# Substitutions in a minibinder against a Bacteroidota ATPase

The starting design is a 92-residue minibinder that lays its strands across a helix of the target, an ATPase from Bacteroidota, and reaches into the neighboring loops.

Target sequence: MKKLQFLVIGKNQEILETLQRIIENNEGWQAEIQNDEALCYQYIEENQVDIVLLSSGLEEEFEKEIKVFCENSGKEIKVIDHYGGGSGLLKNEVYSLFPNLQP

Starting binder: GLVLKVKFGDRDFYLNFFPEFDKKTGRRIADVIAEPADPNDPYNADYVELVIPFSDSPVELVRSFAEKVLKNPEYAEAYLVKNPDDYEILEQ

Modelled complex:
Amino acid sequence: MKKLQFLVIGKNQEILETLQRIIENNEGWQAEIQNDEALCYQYIEENQVDIVLLSSGLEEEFEKEIKVFCENSGKEIKVIDHYGGGSGLLKNEVYSLFPNLQP
Amino acid sequence: GLVLKVKFGDRDFYLNFFPEFDKKTGRRIADVIAEPADPNDPYNADYVELVIPFSDSPVELVRSFAEKVLKNPEYAEAYLVKNPDDYEILEQ
């Protein structure tokens, strides 16, 4: 069973807590939530993160910066923008990014 | 947020509405997170997060969710939304 570590970033703590629960209902998935944009970079540097999930309320410039940061990190980190924007359903997006997880 | 259990087609979903203000316009909006209600649903733990106009009416919130979902065929298929008025709000 493959384990996935999520970092969920957004501005609304109640939404983040809801997303954490939904993610952690999947066996092997764990989620850290963060509502402070400034703390995200150090967290990504110091911890195992497989997926960064962007939630609502973030400044567009921060979203661009975190995507570039993850791309340049030298780590295999996928960024999913799942609020309002046209990402698919979460499982479909994850399986697209990690095809070896499909049942 | 405000949680409603809603039937679309033959499946039940939880719609969780979080009142917000649109930072660009200052108007009232709602973030809604929708997920299947049945823990044995084969699409379990899949969800969508959408922004809709805020309303004090649960019927208007669900209709707005359904209207927005219908604009994306992948969402419409996943949540069994076929038209904006074909749903049942279940008591919780």

Binder residues F18, D31, I33 and E35 cover the target helix running from E14 through I22. A binder loop sets D46 against target L89 to K91, and Y47 among target L19, I22, H82 and L90. Binder E49 reaches target S55 and Y83, while the binder's second helix lies along target S87 to N92.

Nothing here has been assayed: structures and effects on binding are all computed. Each design is compared with the incumbent, meaning the best design so far.

## Design 1: A45→G and Y75→I

Binder A45 only grazes target I22, N26 and K91, while Y75 rests on target G88 and hydrogen-bonds to the S87 backbone. The predicted consequence for complex formation is a gain, and both substitutions carry forward.

G45 makes a backbone hydrogen bond to target N26, and I75 keeps the G88 contact without the S87 bond. Binder Y47 picks up target L53, while I33 loses T18. Glycine's flexibility may let the loop settle better, though either substitution could be responsible.

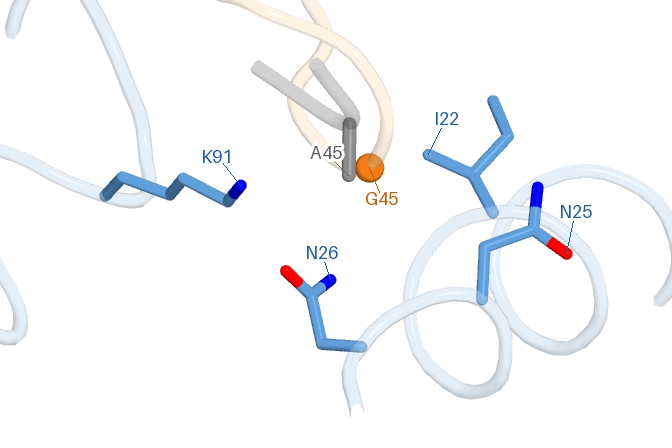
A45→G near target I22, N25, N26 and K91, with the old side chain gray, the new residue orange and the target blue. The close-ups each come from a single predicted structure, whose polar contacts are dashed; the description keeps to bonds found in a majority of the models.

## Design 2: D31→V and N44→W

Binder D31 lies against target I15 and hydrogen-bonds to S56, and N44 bonds through its backbone to target K91. Under these substitutions, predicted binding is better, so both join G45 and I75 in a new incumbent.

V31 keeps I15 but gives up the S56 bond. W44 retains the backbone bond and adds contact with target N25, and binder E49 settles against target S55. A nonpolar neighbor for I15 and a broad ring beside N25 are both plausible contributors.

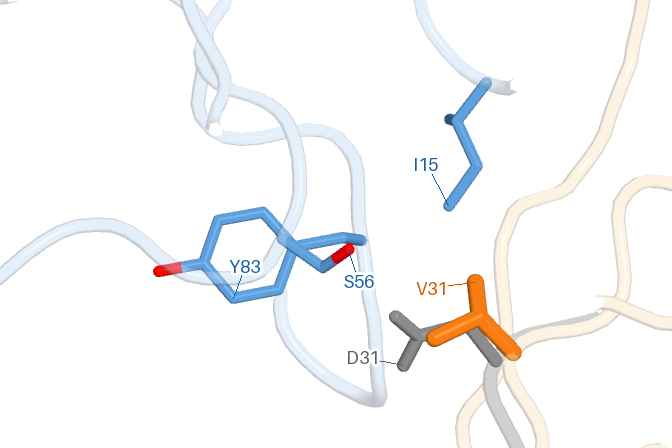
D31→V beside target I15, S56 and Y83.

## Design 3: N16→P and R27→K

Both are binder strand positions: N16 brushes target T18, and R27 has no lasting target contact. The pair is expected to make the binder inferior to the incumbent, which stays.

Neither new residue holds on to the target, and binder D46 loses its packing against target K91. Direct contacts explain little here. Proline lacks a backbone NH and may disturb the strand.

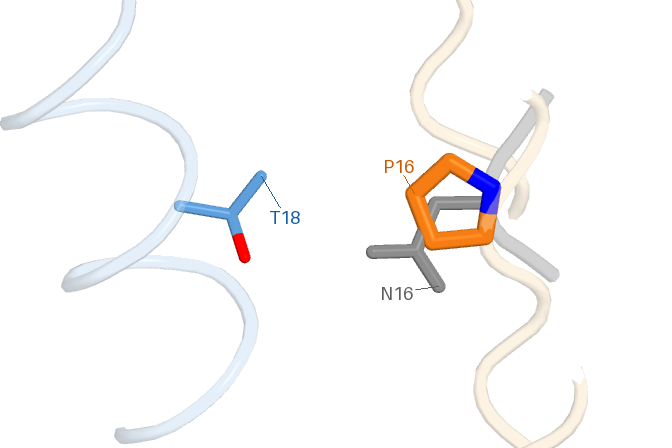
N16→P near target T18.

## Design 4: D46→V and Y79→F

Binder D46 nestles against target L89, L90 and K91, hydrogen-bonding to the backbone of the latter two. Y79 skims L89. Modelled engagement of the target wanes sharply, and the pair is dropped.

V46 still meets L89 and K91 but makes neither bond, F79 remains marginal, and binder Y47 loses target L53. The likely cost is the carboxylate, which can accept hydrogen bonds from backbone NH groups as valine cannot.

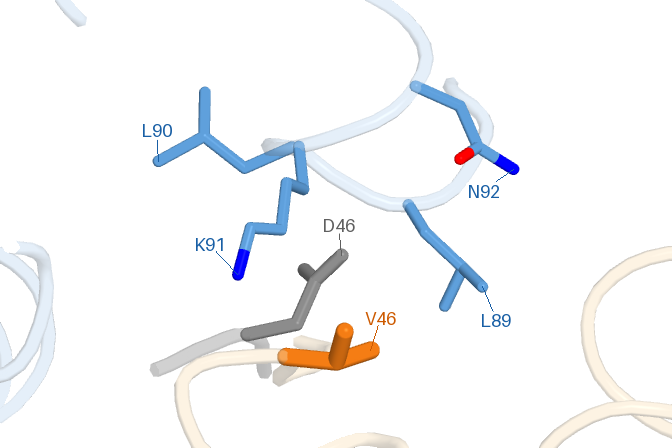
D46→V beside target L89, L90, K91 and N92.

## Design 5: D46→G and I75→K

Binder D46 bonds to the target backbone at L90 and K91, and I75 covers target G88. The computed result is a loss in complex formation, so the incumbent stands.

G46 makes only glancing contacts and K75 finds no stable partner. Binder Y47 also loses target H82, and E49 loses its packing with Y83. Removing the aspartate probably loosens the loop, although lysine may add its own penalty.

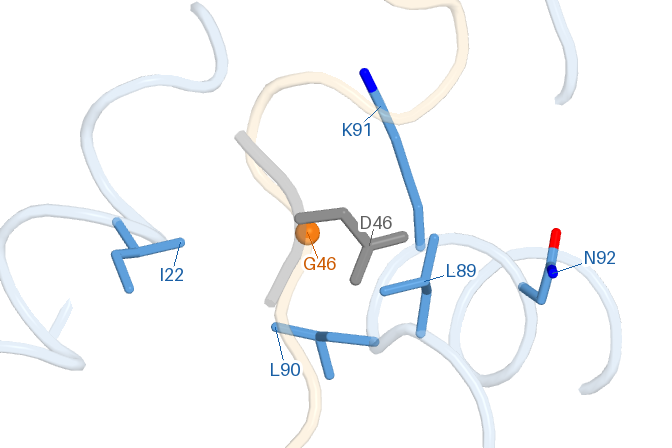
D46→G with target I22 and L89 through N92.

## Design 6: E35→V and E49→K

Binder E35 forms a salt bridge with target R21 and leans on I22. E49 hydrogen-bonds to target S55 and S56 and touches Y83. With these substitutions, predicted binding is worse, and neither is kept.

V35 retains only I22, while K49 lies against target H82 instead of the serines. Binder I33 and Y47 lose contacts too. Both acids had specific polar partners, so either loss could account for the decline.

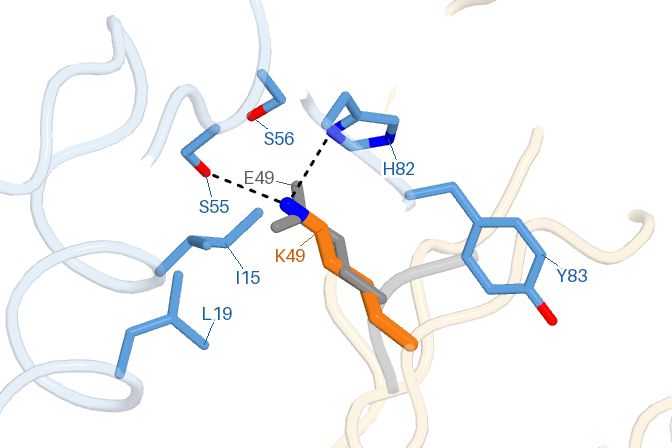
E49→K near target S55, S56, H82 and Y83.

## Design 7: D46→P and Y47→F

Next to D46 and its bonds to the target backbone, binder Y47 sits among target L19, I22, L53, H82 and L90. This design is predicted to be far inferior to the incumbent and is set aside.

P46 preserves the packing but not the hydrogen bonds. F47 keeps L19, I22 and L90 and gains a backbone bond to L90, but loses L53 and H82. Binder G45 also loses its bond to target N26, suggesting that the loop rearranges unfavorably.

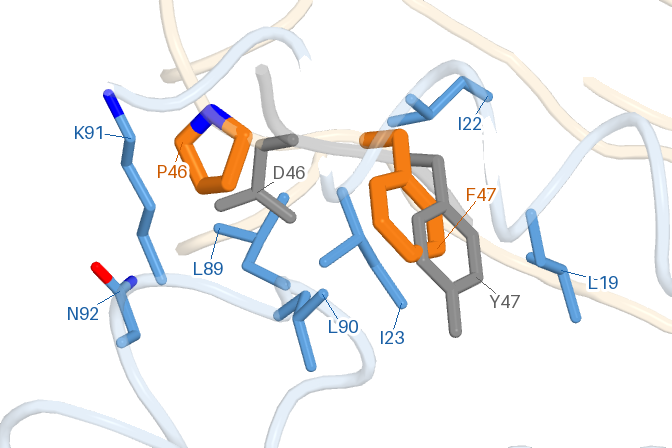
Y47→F and D46→P among target L19, I22, L89, L90 and K91.

## Design 8: F18→W and D46→F

Binder F18 rests on target E14 and I15, while D46 holds the backbone of target L90 and K91. Computed engagement falls steeply, leaving the incumbent in place.

W18 adds a hydrogen bond to E14 and contact with target T18. F46 touches target L89, K91 and N92 without the aspartate's bonds, and binder G45 and Y47 lose backbone hydrogen bonds. Extra aromatic surface apparently cannot replace this polar network.

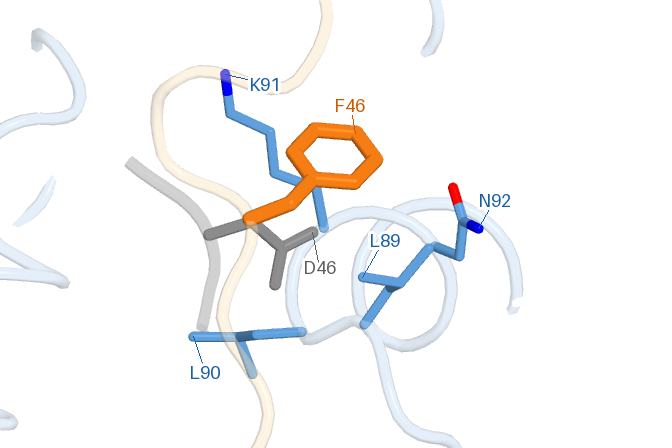
D46→F beside target L89, L90, K91 and N92.

## Design 9: D46→L and E49→I

Both binder acids make hydrogen bonds, D46 to the target backbone at L90 and K91, and E49 to target S55 and S56. The predicted effect on complex formation is a loss, and the pair is discarded.

L46 contacts only K91, and I49 only target H82. Leucine is close to aspartate in shape, which hints that chemistry matters more than fit, but the change at 49 confounds the comparison.

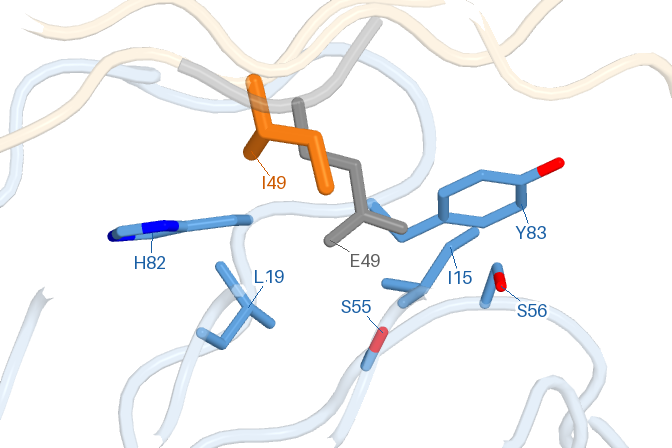
E49→I near target S55, S56, H82 and Y83.

## Design 10: D46→G and Y47→H

Binder D46 lies along target L89 to K91, and Y47 fills the largely nonpolar patch around target L19, I22 and L53. Under this pair, modelled binding is worse, so the incumbent remains.

H47 keeps most of tyrosine's neighbors and hydrogen-bonds to target H82 and, through its backbone, L90, but misses L53. G46 merely brushes I22 and K91. The new bonds seem insufficient to offset losing the aspartate and the larger ring.

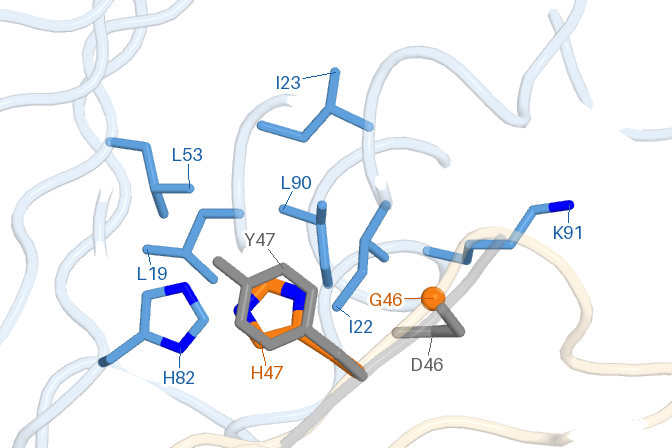
Y47→H and D46→G among target L19, I22, L53, H82, L90 and K91.

## Design 11: A66→I and L70→S

A66 and L70 belong to the binder's first helix, and neither makes sustained contact with the target. Expected binding is on par with the incumbent, and the substitutions are not adopted.

The new residues also stay clear of the target, though binder E74 gains contact with target L89. Their distance from the interface probably explains the tolerance.

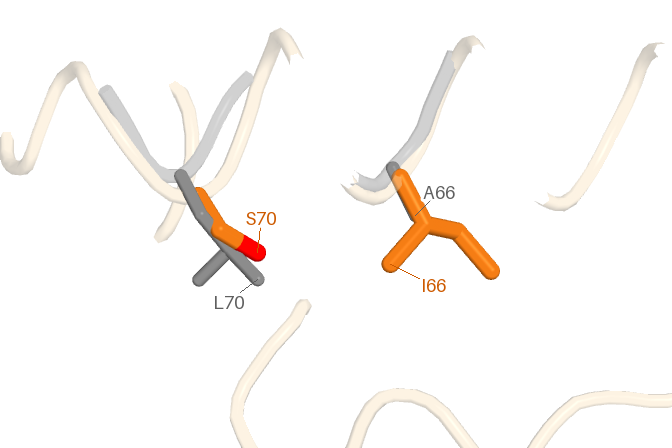
A66→I and L70→S, with no target residue close enough to draw.

## Design 12: E35→D and G45→Q

Binder E35 pairs with target R21 and touches I22, while the G45 backbone bonds to target N26. Predicted engagement drops heavily, and neither substitution carries forward.

This variant cannot be placed reliably on the target, so its contacts are unknown. Aspartate might be too short for R21, or glutamine might crowd the loop where alanine and glycine fit, but both ideas are conjecture.

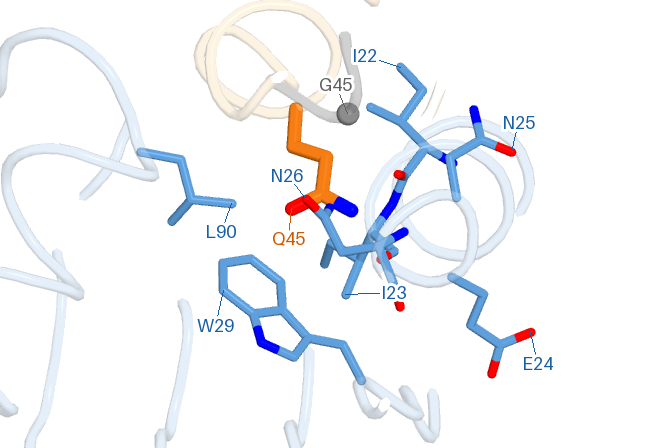
G45→Q laid onto the incumbent's pose, near target I22, N25, N26 and W29.

## Design 13: F18→R and E20→H

Binder F18 covers target E14 and I15, and E20, on the same strand, hydrogen-bonds to target N12. The computed consequence is a large loss in complex formation, and the incumbent is retained.

R18 keeps both neighbors and adds a salt bridge to E14, but H20 has no consistent partner. Binder K23 loses its bond to the target G57 backbone. The salt bridge presumably fails to repay the lost hydrogen bonds or the aromatic cover over I15.

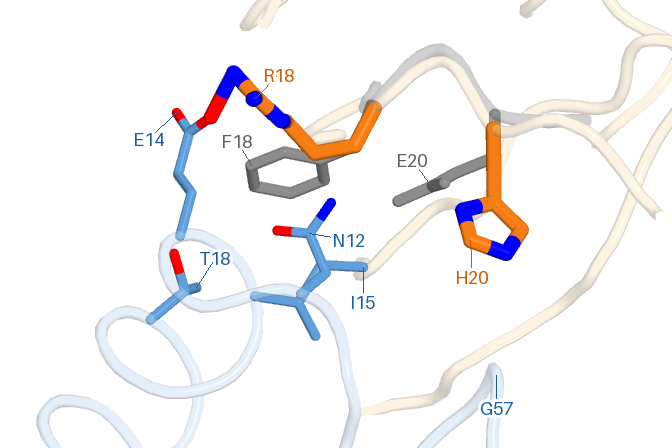
F18→R and E20→H with target N12, E14, I15, T18 and G57.

## Design 14: F18→Y and V31→I

Binder F18 and V31 both touch target I15, with F18 also against E14. Under these substitutions, predicted binding is essentially unaffected, so the incumbent stays.

The old contacts survive, Y18 adds a hydrogen bond to target T18, and I31 reaches target S56. These conservative changes seem to fit, but a new hydrogen bond may gain little when it replaces one to water.

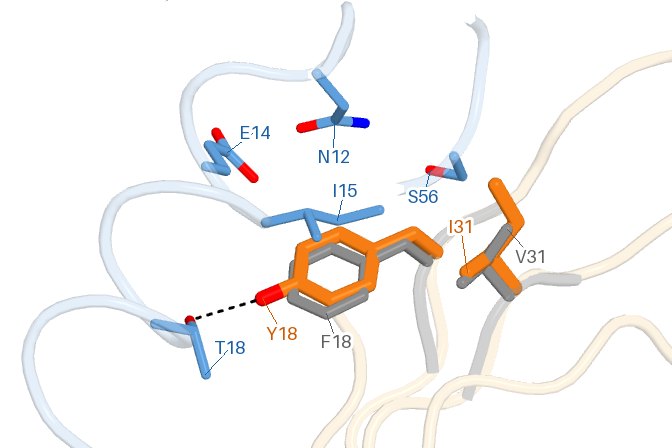
F18→Y and V31→I with target E14, I15, T18 and S56.

## Design 15: V31→F and I33→E

Binder V31 touches target I15, and its strand neighbor I33 spans I15, T18 and L19. The pair is expected to leave the binder far inferior to the incumbent and is rejected.

F31 contacts I15 and target S56, while E33 keeps only I15. Binder E20, Y43 and Y47 each lose an interaction. Putting a charge against a nonpolar helix face is a likely cost, though phenylalanine's bulk may also shift the sheet.

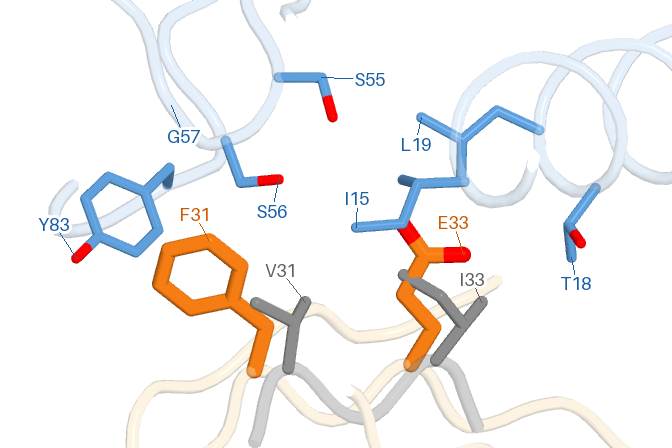
I33→E and V31→F near target I15, T18, L19 and S56.

## Design 16: N16→L and E74→D

Binder N16 grazes target T18, and E74, on the second helix, hydrogen-bonds to target N92. Modelled engagement weakens, and the pair is not kept.

L16 makes only faint contact with target T18 and R21. D74 skims target S87 and L89 and lacks the N92 bond. Aspartate is one methylene shorter and probably cannot reach, although an effect from position 16 is not excluded.

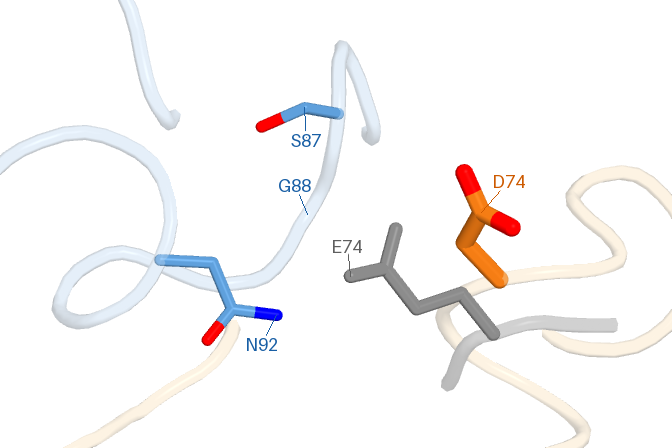
E74→D near target S87, G88 and N92.

## Design 17: I75→L and A78→T

On the binder's second helix, I75 lies over target G88 and A78 against target L89. The prediction is no real difference in complex formation, so the incumbent holds.

L75 and T78 keep the same partners, and binder E74 gains contact with L89. This edge of the interface appears to tolerate modest changes in shape.

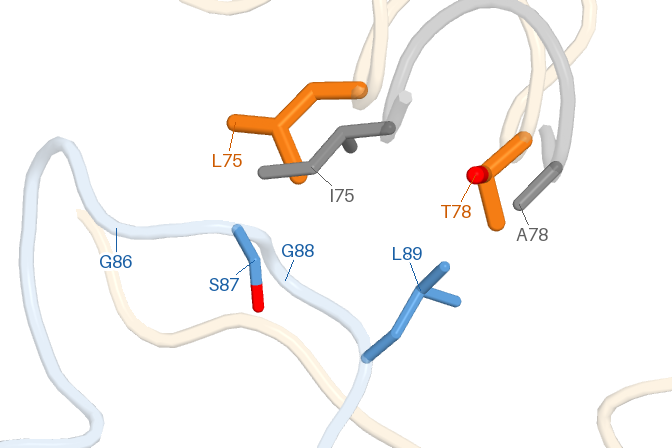
I75→L and A78→T along target G86, S87, G88 and L89.

## The best design and what the target wants

Design 2 is the best overall, carrying D31→V, N44→W, A45→G and Y75→I. It is predicted to bind far better than the start, and its interface is modelled with confidence.

Final binder: GLVLKVKFGDRDFYLNFFPEFDKKTGRRIAVVIAEPADPNDPYWGDYVELVIPFSDSPVELVRSFAEKVLKNPEIAEAYLVKNPDDYEILEQ

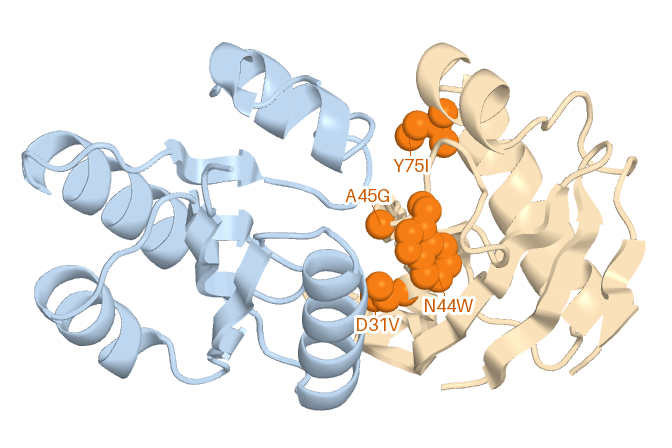
The final complex, with the target pale blue, the binder pale orange and side chains that differ from the start as orange spheres.

Because substitutions come in pairs, preferences at single positions are inferences. The predictions most consistently favor aspartate at binder position 46, bonded to the backbone of target L90 and K91: every design replacing it fares worse, whether with glycine, proline or a larger hydrophobe. In the same loop they favor W44, a small, flexible G45, and Y47 reaching target L19, I22, L53, H82 and L90.

Against the target helix around I15, the predictions favor a largely nonpolar binder face, with phenylalanine or tyrosine at 18, valine or isoleucine at 31, and isoleucine at 33. Around it they favor binder glutamates with specific target partners: E20 with N12, E35 with R21, E49 with S55 and S56, and E74 with N92.

There is latitude at binder positions 66 and 70, and room for isoleucine or leucine at 75 and alanine or threonine at 78. The predictions argue against shortening or removing the interface acids, placing charge at 18, 33 or 75, putting a long side chain at 45, or introducing proline into the strand at 16.